Changing a Nanobody Against a Pleurocapsales Phosphorylase

The starting design is a 121-residue nanobody modelled on a largely helical, hydrophobic surface of a Pleurocapsales phosphorylase, of which the sequence here may be one domain.

Target: MLINTIVVPQGAEYQAVCRGLLKAQVDGIQVIAIPIGVRHISQVLANYSEQIDSWANVLIMGLCGSLSDSYTVQDSVLIKSCQDLNHNLIDLDAELTAKIQQKLSIDLVNALTSDRIITQAKDKLILAQQYPTTIVEMEGYSYIKELQRQGISVAMVRVVSDDLRGDLPNLNQAIDSQGNLKTLPLAISFIKQPLAAIRLIKGSLAGLKALEEITTKLFNV

Starting nanobody: QVQLVETGGGSVQAGDSLTLSCAASERISSFVIIGWYRQVPGKEREPVAALDLVFLTTNYADSVEGRFTISRDNAKNTMYLRMSSLKPEDTAVYYCAALRLTDEPSFKDYWGQGTQVTVSS

In silico complex, binder last:
Amino acid sequence: MLINTIVVPQGAEYQAVCRGLLKAQVDGIQVIAIPIGVRHISQVLANYSEQIDSWANVLIMGLCGSLSDSYTVQDSVLIKSCQDLNHNLIDLDAELTAKIQQKLSIDLVNALTSDRIITQAKDKLILAQQYPTTIVEMEGYSYIKELQRQGISVAMVRVVSDDLRGDLPNLNQAIDSQGNLKTLPLAISFIKQPLAAIRLIKGSLAGLKALEEITTKLFNV
Amino acid sequence: QVQLVETGGGSVQAGDSLTLSCAASERISSFVIIGWYRQVPGKEREPVAALDLVFLTTNYADSVEGRFTISRDNAKNTMYLRMSSLKPEDTAVYYCAALRLTDEPSFKDYWGQGTQVTVSS
């Protein structure tokens, strides 16, 4: 396995990846926790400036929303290309991506990076009409661009935690400008929209279990 | 009925450390958010620390960042607030709190009775 570094959102996603690696009994994989979203990416990467010289092949991992009826909660996908909301496009490393695809046998799709959580199913359908992308997440485009600028080969795997079958609670007020999830606004959103919150919780927990499992599968010998 | 019971409060000197415990009558894993609040007499109750059990993120009030740590022990059904480098300004009644998904389905918050922490200079 050529991957020596995994970049993953902090918190439960990070811990799911770490559990997956432990189950695979693999050594030598550095796991880097990042804040939610792409604000302050240069400062985030500056904190790893000493380690980044050792990053050869980087895998970005995490959860995502599905923009397509073809993918539902727990589905894992491999990303071929990623674009931002301004239609700027970047390709993942073709050779690294092909090796991961051989190991995992999962579908190859395109990703949209958003500056916000897309909580309404109707808004996901609008994005699907505006962008030729199958999933939406909050980190990919900017991290891929910056890591590739430094000569690093990058691939990305995402696991669906929310899909077109229902709405999430309004979570965007719960994410601060630093990409940290604020628990009091989160609690209020759960109380105001309990059915949507249950969907979020169940989808996130199912997605996190699948994230752990796909990590183990990728790194198991 | 979920019950939360705080222990570990008391009087200490500035610079000391103190750990508060909150025993829950239900498994900690049944909550989605757990936290600690504090209240100085005559003032509004304010958040101190919170832990989201779905996304595993922590938040701290600016005044306690770097000094306080929230944690839990699922086996003991207990959440903790480790307080270090205590200041007289940390003097307050401390409450543990939890948010739980109920069967109806809805969310309900639960609060402990509070424990006094007094920090003298």

Numbering is sequential along each chain and follows no antibody scheme. The binder's CDR1 rests on target Leu186, Ala187 and Phe190. CDR2 spans from target Ala12 to Leu181, Thr183 and Ile201, while CDR3 covers nonpolar side chains between Ala187 and Ile201. Every structure and binding outcome here comes from computation, with nothing measured at the bench.

Each step makes one change to the baseline, the best design so far, and only improvements are carried forward.

1. Q: Binder Ile33 in CDR1 lies against target Leu186 and Ala187. What does I33W do? A: Predicted binding is far weaker. The variant cannot be placed reliably, so its contacts are unknown. A likely reason is that tryptophan's rigid double ring needs more room than this spot against the helix offers.

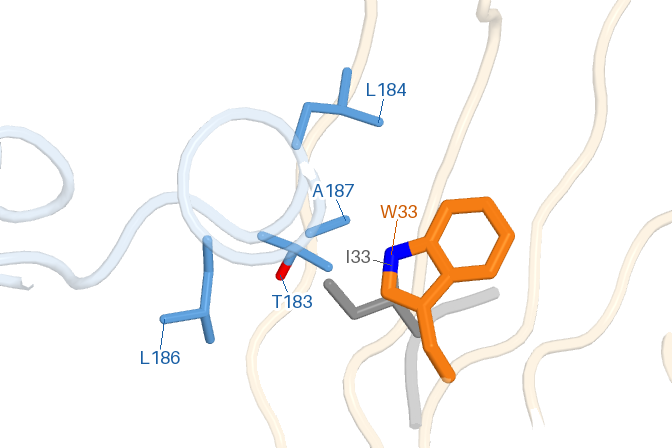
I33W near target Thr183, Leu184, Leu186 and Ala187, with the old side chain gray, the new one orange and target residues blue. These views use one predicted model apiece and draw its polar contacts as dashes; the text counts only contacts that most of the models share.

2. Q: In CDR2, binder Leu56 touches target Ala12 and Gln15. How does L56I fare? A: The calculation rates it about level, so leucine stays. Ile56 keeps both contacts and adds target Gly11. Elsewhere, binder Thr57 gains hydrogen bonds to target Thr183, and binder Asn59 trades a bond to the backbone of target Leu181 for one to Leu184. Binder Ile33 and Leu99 lose touch with target Leu186 and Ala187, respectively. The gains and losses may simply cancel.

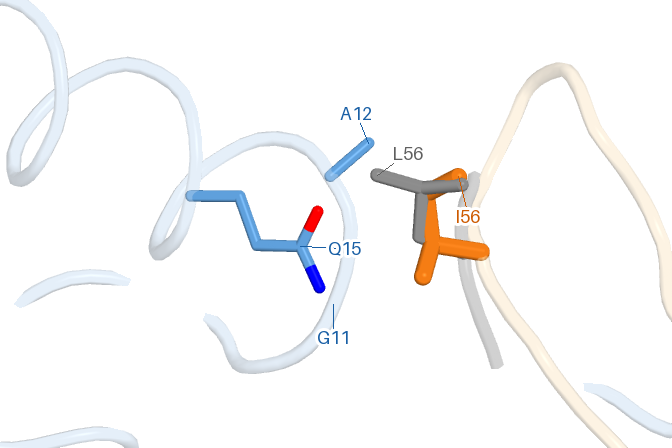
L56I beside target Gly11, Ala12 and Gln15.

3. Q: What if L56F puts an aromatic ring where that same leucine meets target Ala12 and Gln15? A: The variant is inferior by the score, and no dependable binding arrangement emerges. Since isoleucine is tolerated, the site may accept a different branching pattern more readily than a larger, flat ring.

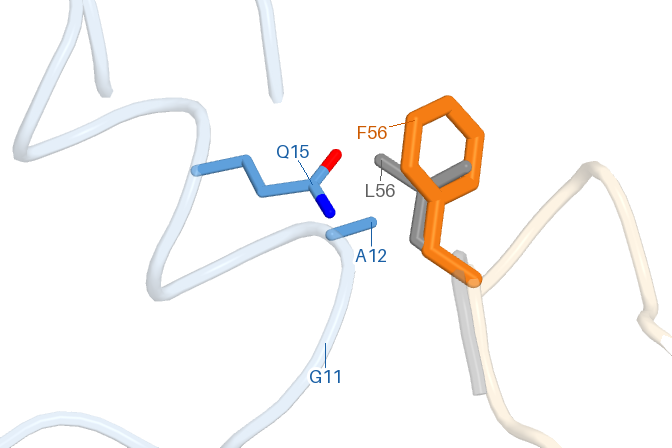
L56F with target Gly11, Ala12 and Gln15.

4. Q: Binder Phe107 in CDR3 sits among target Phe190, Ile191, Pro194, Ala197 and Ile201. What follows from adding a hydroxyl with F107Y? A: The calculation strongly disfavors it and leaves the binder's placement uncertain. These nonpolar side chains offer a hydroxyl no hydrogen-bond partner, so burying it is probably costly.

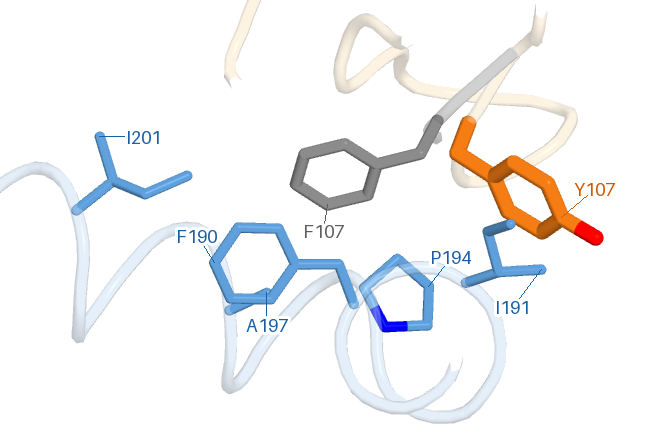
F107Y, overlaid on the earlier design's pose, among target Phe190, Ile191, Pro194, Ala197 and Ile201.

5. Q: I33L replaces the binder isoleucine on target Leu186 and Ala187 with its isomer. Does that matter? A: The design is predicted to bind more weakly, with no trustworthy model of the complex. The loss is smaller than with tryptophan, but size alone cannot explain both results. Isoleucine's shape, branched next to the backbone, may be what suits this position.

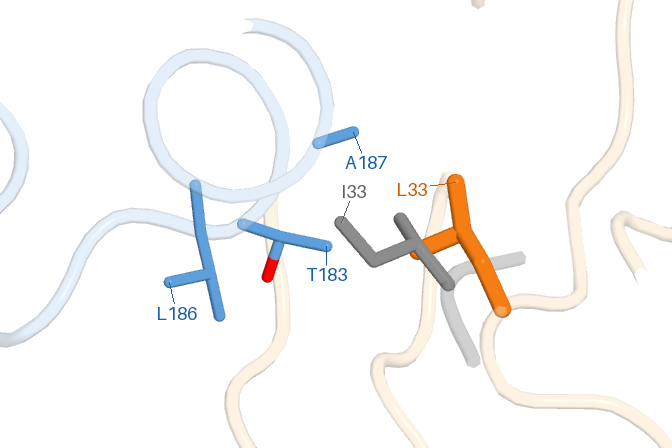
I33L next to target Thr183, Leu186 and Ala187.

6. Q: Binder Asp52 in CDR2 contacts target Leu186. What happens when D52E lengthens the side chain by one carbon? A: The result is far inferior by the score, and its contacts cannot be assigned. The charge is the same, so reach is the likely problem: glutamate may push its carboxylate into nonpolar surroundings or disturb the loop.

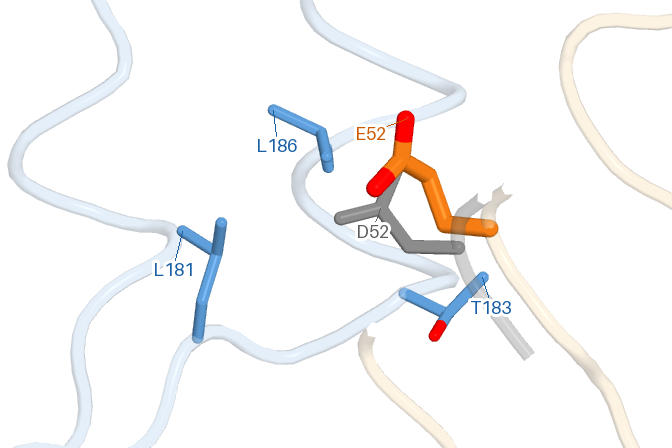
D52E alongside target Leu181, Thr183 and Leu186.

7. Q: Binder Phe55 in CDR2 nestles against target Leu181, Leu186 and Leu200, and its backbone hydrogen-bonds to that of target Ala12. How does F55I compare? A: Much weaker binding is predicted, without a settled position on the target. Isoleucine is also hydrophobic, but is probably too short to bridge these leucines as the ring does.

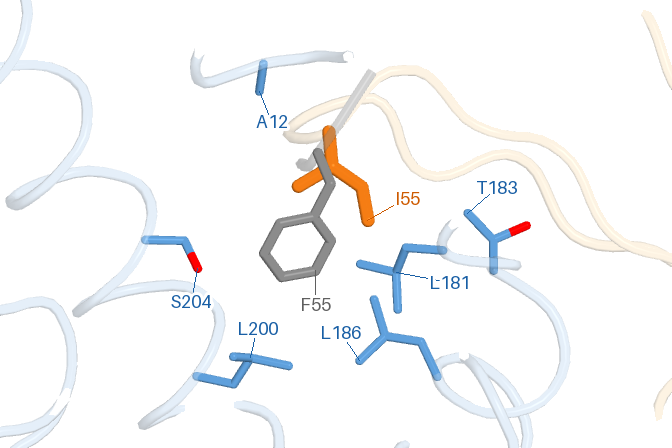
F55I amid target Ala12, Leu181, Leu186 and Leu200.

8. Q: Binder Ser106 in CDR3 only grazes target Pro194. What is the effect of removing its hydroxyl with S106A? A: The change is heavily disfavored by the calculation, which finds no convincing complex. The target contacts do not explain this. Serine might help shape the loop that presents neighboring Phe107.

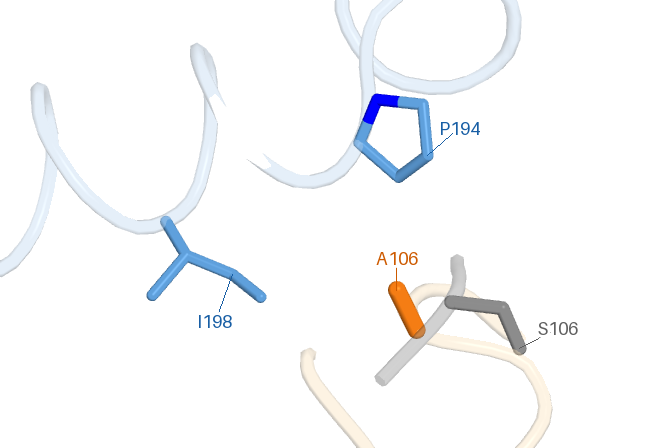
S106A near target Pro194 and Ile198.

9. Q: Binder Leu99 in CDR3 covers target Ala187, Phe190 and Ile191. What comes of L99N? A: Predicted binding is weaker, and the new geometry is too uncertain to read. Asparagine's polar amide is presumably a poor replacement for leucine on this oily patch.

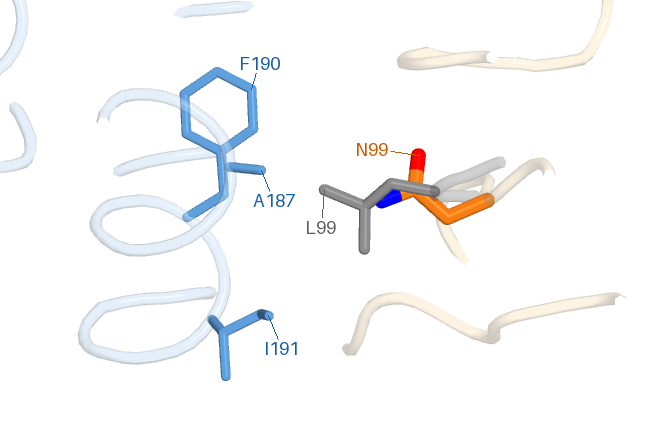
L99N with target Ala187, Phe190 and Ile191.

10. Q: Binder Thr57 in CDR2 makes only glancing contact with target Leu181 and Thr183. What does T57I do? A: It is favored by the calculation and joins the baseline. Ile57 rests against target Gln10 and Leu181, while binder Phe107 picks up target Ile198. Replacing the hydroxyl with an ethyl group preserves the branching and probably turns a loose contact into useful hydrophobic packing.

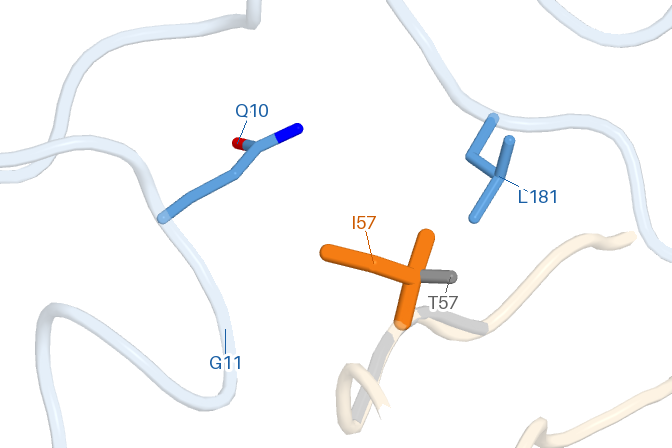
T57I beside target Gln10, Gly11 and Leu181.

11. Q: Binder Leu101 in CDR3 leans on target Ile198. How does L101I fare? A: This variant is predicted to bind far more weakly than the new baseline, and has no reliable bound structure. Moving the branch toward the backbone may spoil the reach to target Ile198 or alter the loop's shape.

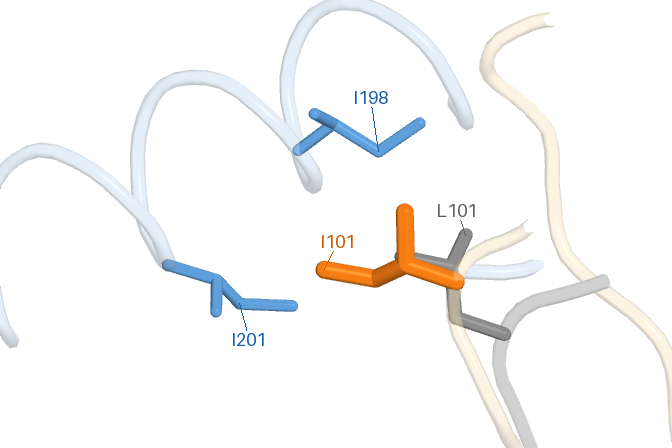
L101I near target Ile198 and Ile201.

12. Q: Binder Val54 in CDR2 touches target Ile201. What happens when V54I adds a carbon? A: Predicted binding is stronger, so the baseline now carries both T57I and V54I. Ile54 still touches target Ile201, and no new partner explains the gain. The extra carbon may fill the existing contact more snugly.

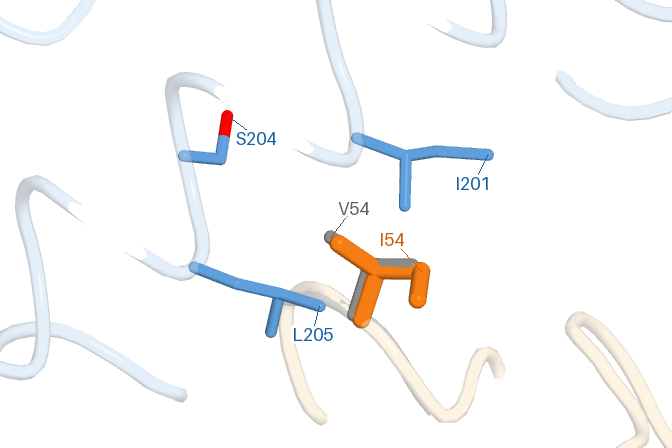
V54I alongside target Ile201, Ser204 and Leu205.

13. Q: Binder Pro105 in CDR3 lies on target Leu195 and Ile198. How does P105F compare? A: By the score it is much inferior, and how it would sit is unclear. Proline restricts the backbone, so the change may loosen a turn in CDR3, or the large ring may crowd the target helix.

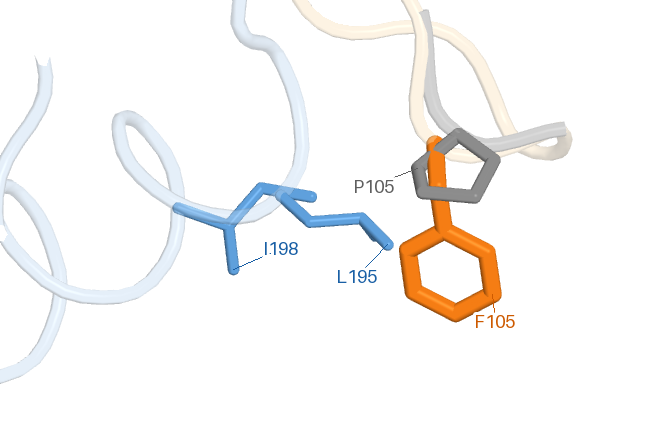
P105F next to target Leu195 and Ile198.

14. Q: Binder Asp109 in CDR3 has no consistent contact with the target. What follows from D109Y? A: The design is predicted to bind more tightly, and the change is kept. Tyr109 reaches target Ala187, probably extending the nonpolar interface at its edge. Losing the negative charge could also contribute, and this step cannot separate the two effects.

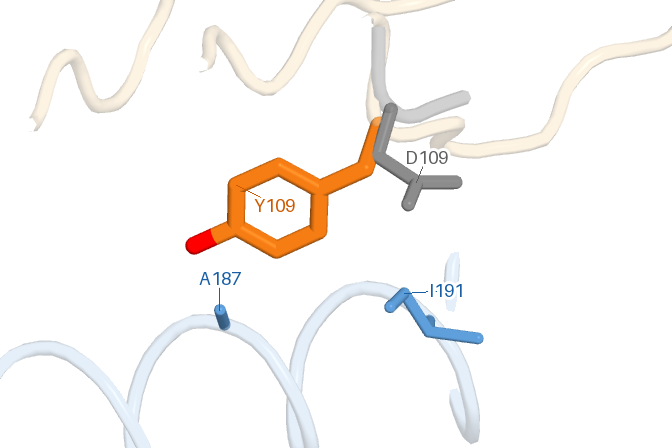
D109Y with target Ala187 and Ile191.

The best design overall combines V54I, T57I and D109Y. Its predicted binding is far stronger than the starting design's, and its interface is modelled with confidence.

Final nanobody: QVQLVETGGGSVQAGDSLTLSCAASERISSFVIIGWYRQVPGKEREPVAALDLIFLITNYADSVEGRFTISRDNAKNTMYLRMSSLKPEDTAVYYCAALRLTDEPSFKYYWGQGTQVTVSS

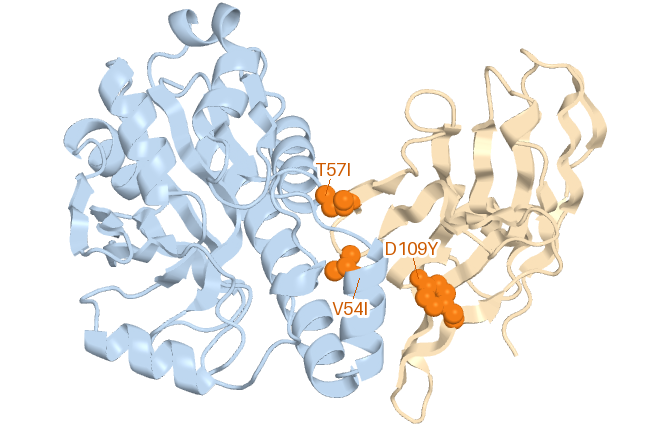
The whole final complex, with the target pale blue, the binder pale orange and the side chains changed by V54I, T57I and D109Y as orange spheres.

For this target, the predictions favor closely fitted hydrophobic side chains. Binder Phe55 bridges target Leu181, Leu186 and Leu200, while binder Phe107 occupies the patch around target Phe190 and Ile201. Around these rings, the calculation prefers the binder's branched Ile33, nonpolar Leu99 and Leu101, and compact Asp52, Pro105 and Ser106 to the alternatives tried. Position 56 takes leucine or isoleucine. Binder Asn59 supplies hydrogen bonds to target Leu181 and Thr183, though no step tests its importance.

The predicted gains come from modestly larger aliphatic residues at binder positions 54 and 57, and a tyrosine at the previously unengaged 109. The predictions argue against adding large rings at 33, 56 or 105, removing the ring at 55, or introducing polar groups at 99 or 107. They also caution against assuming a small change is safe, since moving a branch at 101, lengthening the acid at 52 or removing the hydroxyl at 106 each sharply weakens predicted binding.